The target is a macro domain-containing protein from Savagea.

Target sequence: MIEYVNLDIFKSKADAIVNPVNTVGVMGAGLAKLFAERYPKMEKEYVQLCEDGKLRVGMLHWYESDDYWLVNFPTKAHYENLSKLAYIEAGLKTFVATYKNYPIESISFPQLGSGLGGLVWEDVRQLMERYLQDLPLHIYIHVPPFHDA

Starting antibody Fv, numbered sequentially along each chain: VH: DVQLQESGPSLVKPSQTLSLTCSVTGDSVTSNIWSWIRKFPGNRLEYMGFVTPEGETYYNPSLKSRISITRDTSKNQYYLDLNSVTTEDTATYYCANGGFTYWGQGTLVTVSA VL: DIVLTQSPATLSVTPGNSVSLSCRASQSVDFLLHWYQQKSHESPRLLIKYADELLSGIPSRFSGSGSGTDFTLSINSVETEDFGMYFCQQKRESPFTFGGGTKLEIK

Predicted structure:
């Protein structure tokens, strides 16, 4: 079941929250920078995995913090490059295949790859719904507040 | 157990392309980040660029119009091409992994007429 | 680009004395600051990662401290094998820049 919310992802009631990352080990901008500021031990583990070639597109990095399971989800290979739908699809396939290994009943996703990643949200949204809508999880997709215009 | 070895010419003429090879053993060129670094006379180190497991590249903006990093998975090698060299490109060139825990021995390339 | 300024440029020391080498970043690099040693005719050797984590096989007389913009590499009781160049590097953002180095030499 998918629910769209306009809540700050760090205020989510879900068991897990998703952090969009690259595979080179830099949480330097956007949402990833906010995760790094909140979870420095997670950031250190993520950097080591990237440097060892053990976090690549299509892999997920699960980290148990004090308040959430953190899921580092590669949406691009390098932070200066754009996201690709194929990268997001690969990560979603892995999520579907592996989430049962973790003790979660709910998870919060940001708009994967569509902010600094440059993808059109409607394309990403359709992809996420294709993989996530039938899972026996409470899935929250965090979207920005409504526009002033 | 991971070993890197640079190879290529030690002398290149100005305006030519400097081409170097890094041979990797003990790991795959598709399973890590692989980098090129150079050290100028006077001990200044410059990070040149890298290639990711996905084949994406990053280049230092100071070199972006001149540099290319490529791979050959069948030979387990990755390459540096630096175009239009000048004497200011004289340096010792190193290959290294993404964590910089493994370095090649370095190869001095002199750019001279 | 993040500029790393190392000081002093040259440090002369008698073996057995302790030294501290400074690295200052032009903007915060958090804990993503690494230290390398390079002896004559050798490749760089990673000593300390993440400001203060000593790599396996590196002598315990080496230590690192600092965060943000100000970092220190300390060598307690310098040995003759420690002479050479020392570089800091940030991996906060590309390009992963290096400091200009400190030469540690015998007094």
């Amino acid at each position: 079941m998918i629910e769209y919310v306009n809540l700050d992802i760090f205020k989510s009631k879900a068991d897990a929250i998703v952090n969009p990352v690259n595979t080179v080990g830099v949480m330097g901008a956007g949402l990833a920078k906010l995760f790094a500021e909140r979870y420095p031990k997670m950031e250190k583990e993520y950097v080591q995995l990237c440097e060892d070639g053990k976090l690549r597109v299509g892999m997920l990095h699960w980290y148990e913090s004090d308040d959430y399971w953190l899921v580092n989800f590669p949406t691009k290979a390098h932070y200066e490059n754009l996201s690709k739908l194929a990268y997001i699809e690969a990560g979603l396939k892995t999520f579907v295949a592996t989430y049962k290994n973790y003790p979660i009943e709910s998870i919060s996703f940001p708009q994967l790859g569509s902010g600094l990643g440059g993808l059109v949200w409607e394309d990403v949204r359709q992809l996420m719904e294709r993989y996530l809508q039938d899972l026996p999880l409470h899935i929250y997709i965090h979207v920005p507040p409504f526009h002033d215009a | 157990d991971v070993q890197l070895q640079e190879s290529g010419p030690s002398l290149v003429k100005p305006s030519q392309t400097l081409s170097l090879t890094c041979s990797v053993t003990g790991d795959s060129v598709t399973s890590n980040i692989w980098s090129w670094i150079r050290k100028f006379p006077g001990n200044r180190l410059e990070y040149m660029g890298f290639v990711t497991p996905e084949g994406e590249t990053y280049y230092n903006p100071s070199l972006k119009s001149r540099i290319s990093i490529t791979r050959d998975t069948s030979k387990n090698q990755y390459y540096l091409d630096l175009n239009s060299v000048t004497t200011e490109d004289t340096a010792t060139y190193y290959c290294a992994n993404g964590g910089f825990t493994y370095w090649g021995q370095g190869t001095l390339v002199t750019v001279s007429a | 680009d993040i500029v790393l300024t190392q000081s002093p440029a040259t440090l002369s020391v008698t073996p057995g004395n302790s030294v501290s080498l400074s690295c200052r970043a032009s903007q915060s690099v958090d804990f993503l600051l690494h230290w390398y040693q390079q002896k004559s005719h050798e490749s760089p050797r990673l000593l300390i990662k993440y400001a203060d984590e000593l790599l396996s096989g590196i002598p315990s007389r080496f230590s690192g401290s600092g965060s943000g913009t100000d970092f220190t590499l300390s060598i307690n009781s310098v040995e003759t094998e420690d002479f050479g160049m020392y570089f800091c590097q940030q991996k906060r953002e590309s390009p992963f820049t290096f400091g200009g180095g400190t030469k540690l030499e015998i007094k």

All structures and binding outcomes here are computer predictions, not measurements.

The first variant carries light-chain R92Q, and the predicted verdict is a severely impaired binder. R92, in CDR-L3, forms a salt bridge with the target's E43, which neutral glutamine cannot reproduce. The variant cannot be placed reliably on the target, so its contacts are unknown, but the lost charge is a plausible cause.

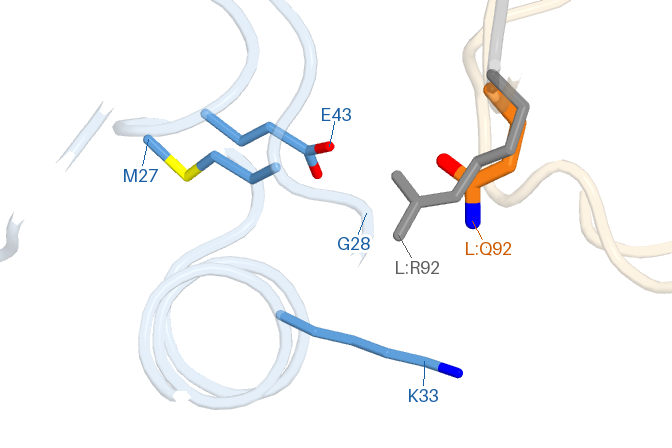
Light-chain R92Q near the target's M27, G28, K33 and E43, with the old side chain gray, the new one orange and target residues blue. Only one of the repeated predictions is pictured each time, with dashes for its possible hydrogen bonds; the text follows the consensus of the predictions, so the two can differ.

For binding to the target, heavy-chain Y58H is predicted to be highly detrimental. The CDR-H2 tyrosine rests against the target's H78 and E80. Histidine's smaller, more polar ring may cover this loop less well, although the variant's position is too uncertain to show it.

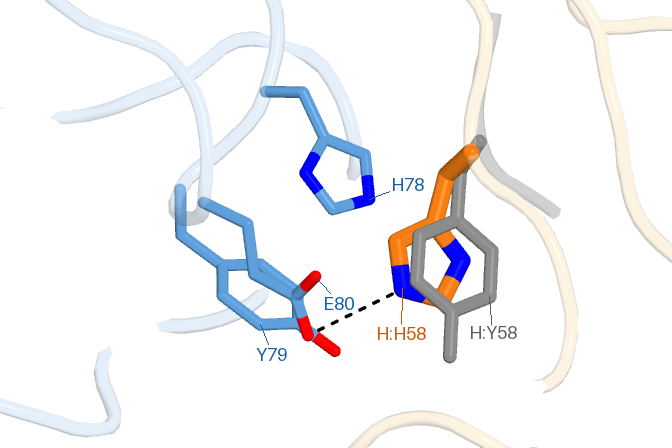
Heavy-chain Y58H beside the target's H78, Y79 and E80.

By the model's reckoning, light-chain Y50N makes a much weaker binder than the best design so far, still the starting one. Y50, in CDR-L2, lies across K44 and V47 on a target helix. Asparagine offers little nonpolar surface to such neighbors, but with no trustworthy model of the complex, that explanation is tentative.

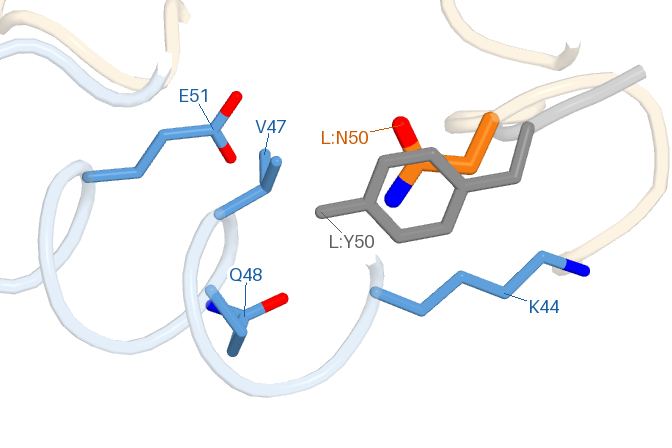
Light-chain Y50N with the target's K44, V47, Q48 and E51.

Carrying heavy-chain N32K, the binder is expected to attach about as firmly as before. The CDR-H1 asparagine only grazes the target's E51, D52 and G53. Lysine leans against D52 without forming a salt bridge, so the extra charge seems to earn little. The substitution is not kept.

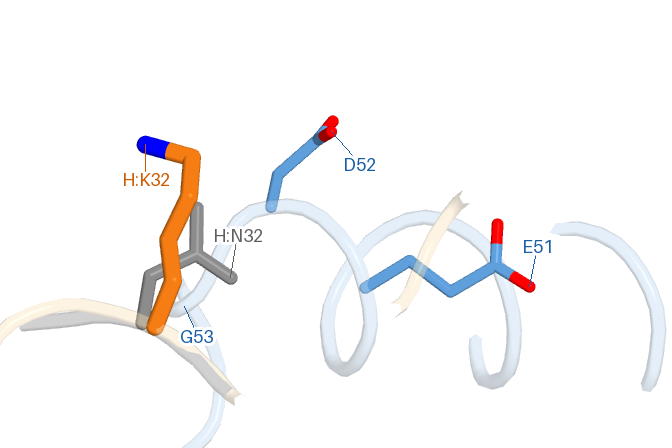
Heavy-chain N32K near the target's E51, D52 and G53.

The computed binding call for light-chain Y50T is essentially no change. Threonine holds on to the target's K44 but gives up V47. Elsewhere in the light chain, F31 reaches the target's P40, H34 hydrogen-bonds to E51 and D52 pairs with K44, while R92 loses its salt bridge and S94 its packing against Y79. These shifts may cancel out. An aromatic ring is evidently not essential here, and threonine's methyl group may supply something asparagine lacks. Tyrosine stays.

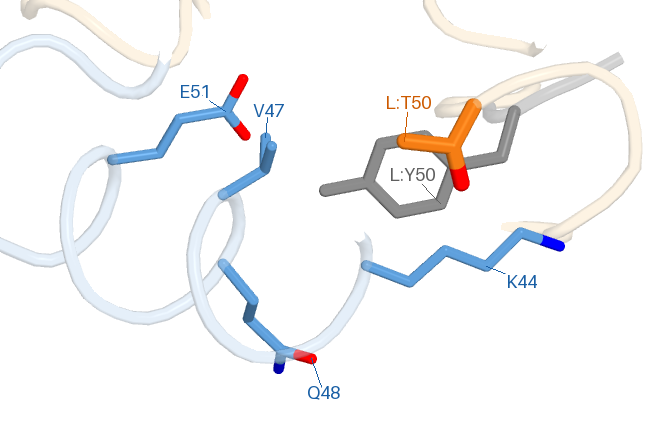
Light-chain Y50T with the target's K44, V47, Q48 and E51.

The next variant carries heavy-chain T52S, and the predicted verdict is a greatly improved binder. This CDR-H2 threonine brushes the target's V24 and A77, and serine brushes only A77. Light-chain S94 moves its side-chain hydrogen bond from the target's Y79 to H78, while heavy-chain E54 and Y58 lose contact with A77 and E80, respectively. Removing a methyl group may let the loop settle better, but the contacts do not explain so large a gain. This becomes the best design so far.

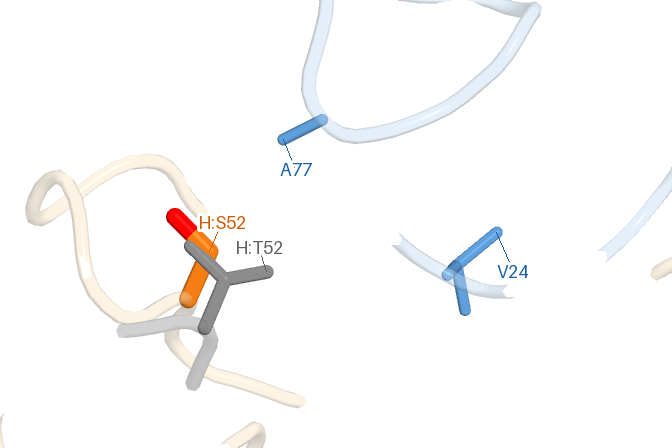
Heavy-chain T52S near the target's V24 and A77.

For binding, light-chain S94L is predicted to be beneficial. The CDR-L3 serine touches and hydrogen-bonds to the target's H78. Leucine instead nestles against V24 and Y79, keeping the backbone hydrogen bond to Y79, and the backbone of heavy-chain T57 now bonds to H78. Covering nonpolar surface probably pays better than the hydroxyl did. L94 is carried forward alongside heavy-chain S52.

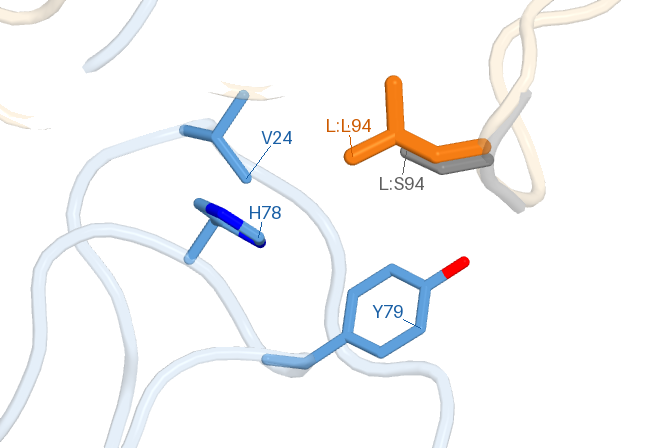
Light-chain S94L among the target's V24, H78 and Y79.

By the model's reckoning, heavy-chain I33R gives a far weaker binder than the best design so far. I33, in CDR-H1, sits against the target's V24. Arginine keeps that contact, hydrogen-bonds to the V24 backbone and reaches E51. However, despite some new contacts nearby, heavy-chain F50 loses the target's H78 and heavy-chain E54 loses its hold on V57. The long, charged side chain seems to push CDR-H2 out of place, so an added hydrogen bond can be a poor trade.

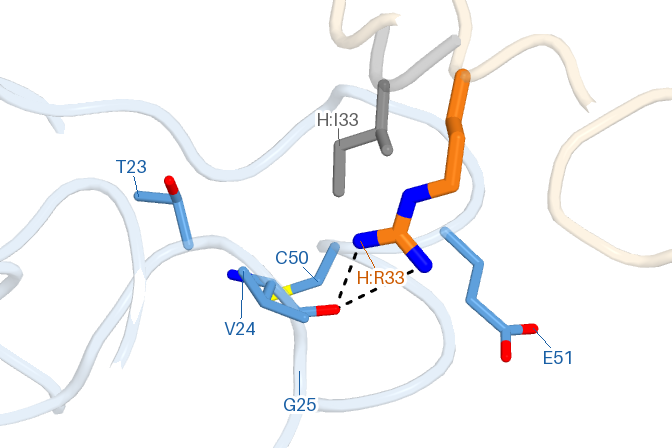
Heavy-chain I33R with the target's T23, V24, G25, C50 and E51.

Carrying light-chain F96K, the binder is expected to attach much less firmly. The CDR-L3 phenylalanine now only skims the target's V26, and lysine only skims E51. Light-chain L32 and Y50 gain contacts on the target helix, but light-chain F31 loses E43 and both contacts recently gained, light-chain L94 with V24 and heavy-chain T57 with H78, disappear. The ring may support the binding site from within, where a charge would fit badly.

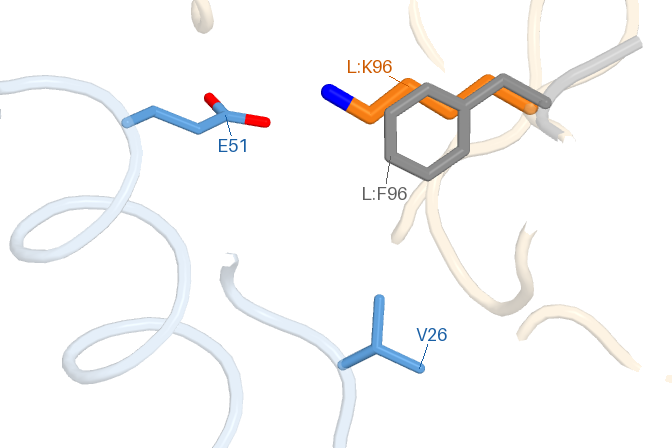
Light-chain F96K near the target's V26 and E51.

The computed binding call for heavy-chain G98L is a gain. Lacking a side chain, this CDR-H3 glycine scarcely reaches the target's E51. Leucine presses against V24, C50 and E51 and leaves the other contacts intact, which suggests that it fills an empty space. It joins the best design so far.

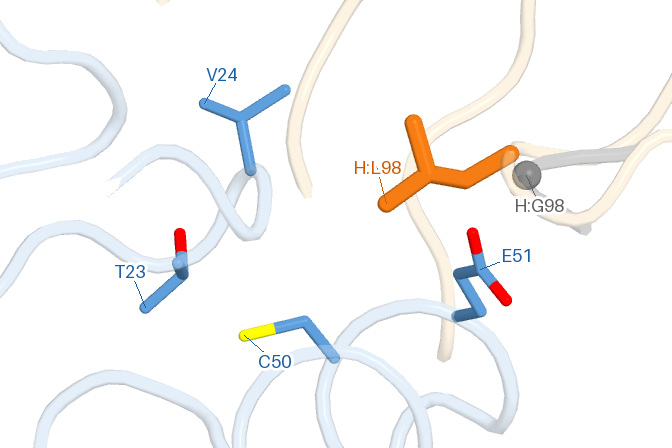
Heavy-chain G98L with the target's T23, V24, C50 and E51.

Next comes heavy-chain E56D, and the predicted verdict is a roughly equivalent binder. The CDR-H2 glutamate touches the target's A77, hydrogen-bonds to Y87 and forms a salt bridge with K84. The shorter aspartate keeps all but the salt bridge. Light-chain Y50 gains packing against the target's Q48 and E51, while light-chain L94 loses packing against Y79 and heavy-chain T57 its bond to H78. The salt bridge appears dispensable, though E56 is retained.

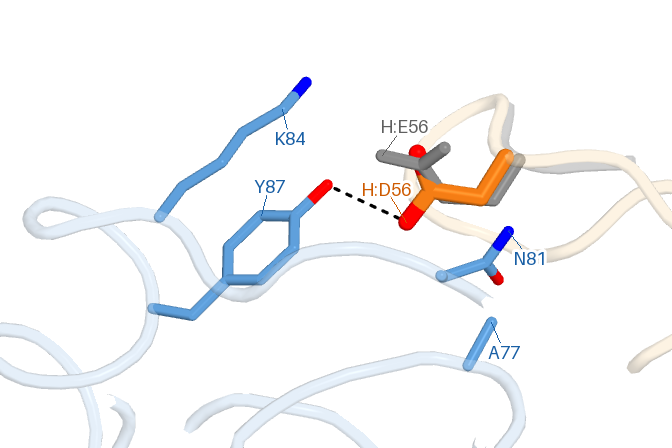
Heavy-chain E56D with the target's A77, N81, K84 and Y87.

For binding, light-chain L32E is predicted to be detrimental. The CDR-L1 leucine covers the target's V47. Glutamate gives this up and brings a negative charge close to the target's E51. Light-chain F31 picks up V47, apparently without offsetting the lost packing and likely repulsion.

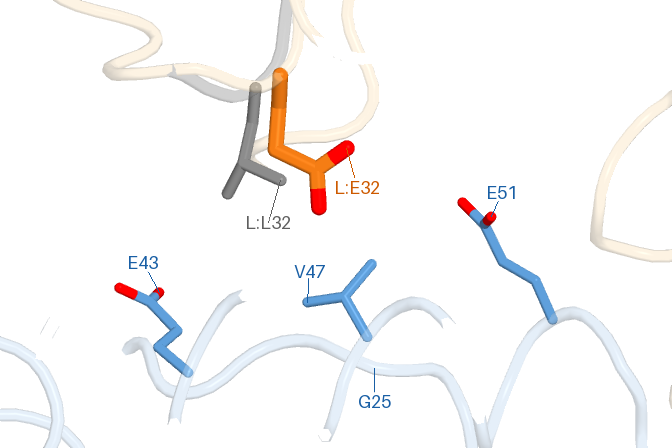
Light-chain L32E near the target's G25, E43, V47 and E51.

By the model's reckoning, light-chain L32I also yields a weaker binder. Isoleucine loses the target's V47 and makes only glancing contact with E43. Light-chain F31 loses E43 and light-chain Y50 its hydrogen bond to Q48, although light-chain K49 gains a salt bridge to E51 and light-chain D30 escapes the like charge of E43. Both replacements for L32 miss V47, suggesting that leucine's shape matters as well as its nonpolar character.

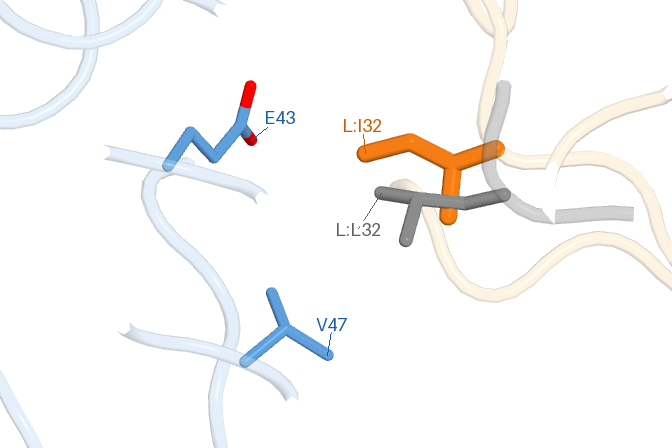
Light-chain L32I near the target's E43 and V47.

Carrying light-chain F31V, the binder is expected to attach less firmly. The CDR-L1 ring lies along the target's E43 and K44, whose side chains have nonpolar stems beneath their charged tips. Valine seems too short for this, hardly reaching K44. Light-chain L94 also loses V24, and new contacts from heavy-chain S31 to R56 and light-chain Y50 to Q48 do not appear to compensate.

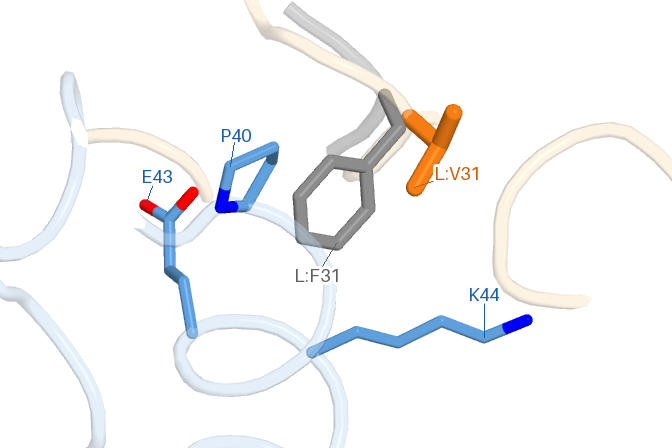
Light-chain F31V with the target's P40, E43 and K44.

The computed binding call for heavy-chain Y58S is a loss. Serine touches the target's H78, as tyrosine does, and adds a hydrogen bond to it, but heavy-chain L98 loses C50 and light-chain L94 loses V24. Taken with the earlier histidine variant, this suggests that tyrosine's bulk helps seat the interface.

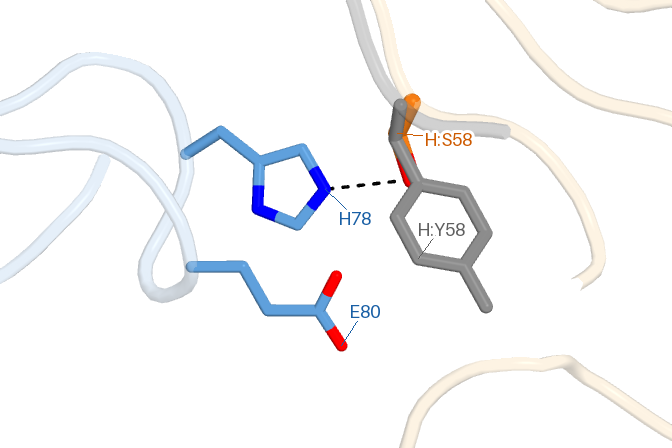
Heavy-chain Y58S beside the target's H78 and E80.

The next variant carries light-chain R92P, and the predicted verdict is a severely impaired binder. In the best design so far, arginine both pairs with the target's E43 and hydrogen-bonds to the M27 backbone. Proline does neither, merely brushing V26, and may also distort the loop. Light-chain K91 gains packing against E51, but light-chain F31, light-chain L94 and heavy-chain L98 each lose a contact. As with glutamine, removing arginine's long, positively charged side chain appears costly.

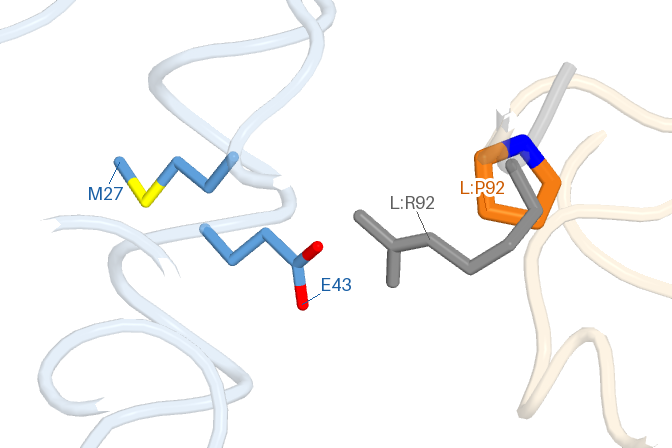
Light-chain R92P near the target's M27 and E43.

For binding, heavy-chain T57I is predicted to be about neutral. Both residues hydrogen-bond from the CDR-H2 backbone to the target's H78, which probably explains why the side chain makes little difference. Threonine stays.

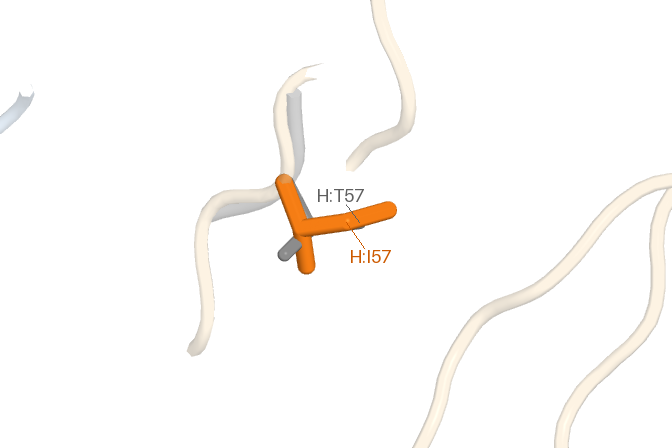
Heavy-chain T57I, with no target residue close enough to be drawn.

The best design overall combines heavy-chain T52S and G98L with light-chain S94L. Its interface is modelled with confidence, and it is predicted to bind far better than the starting design.

Final sequence: VH: DVQLQESGPSLVKPSQTLSLTCSVTGDSVTSNIWSWIRKFPGNRLEYMGFVSPEGETYYNPSLKSRISITRDTSKNQYYLDLNSVTTEDTATYYCANLGFTYWGQGTLVTVSA VL: DIVLTQSPATLSVTPGNSVSLSCRASQSVDFLLHWYQQKSHESPRLLIKYADELLSGIPSRFSGSGSGTDFTLSINSVETEDFGMYFCQQKRELPFTFGGGTKLEIK

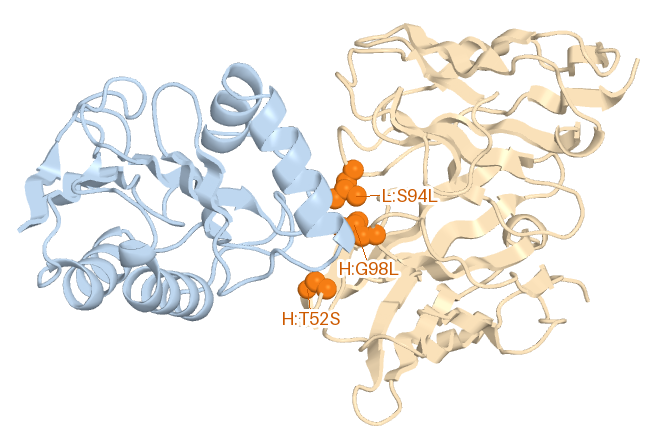
The whole final complex, with the target pale blue, the binder pale orange and the side chains that differ from the start as orange spheres.

The predictions favor a binder that surrounds the target's V24 with nonpolar side chains: heavy-chain I33, F50 and L98, and light-chain L94. Next to the target's H78 and A77, they favor tyrosine at heavy-chain 58 and a small serine at heavy-chain 52. Along the target helix bearing E43, K44 and V47, they prefer light-chain R92 for its salt bridge, a large ring at light-chain 31 and leucine at light-chain 32. Light-chain 50 accepts tyrosine or threonine but not asparagine, and heavy-chain 32, 56 and 57 each tolerate the substitution tried.

The changes to avoid, by these predictions, are a positive charge at heavy-chain 33 or light-chain 96, a negative charge at light-chain 32 near the target's E51, and any trade of well-fitted packing for a single new hydrogen bond.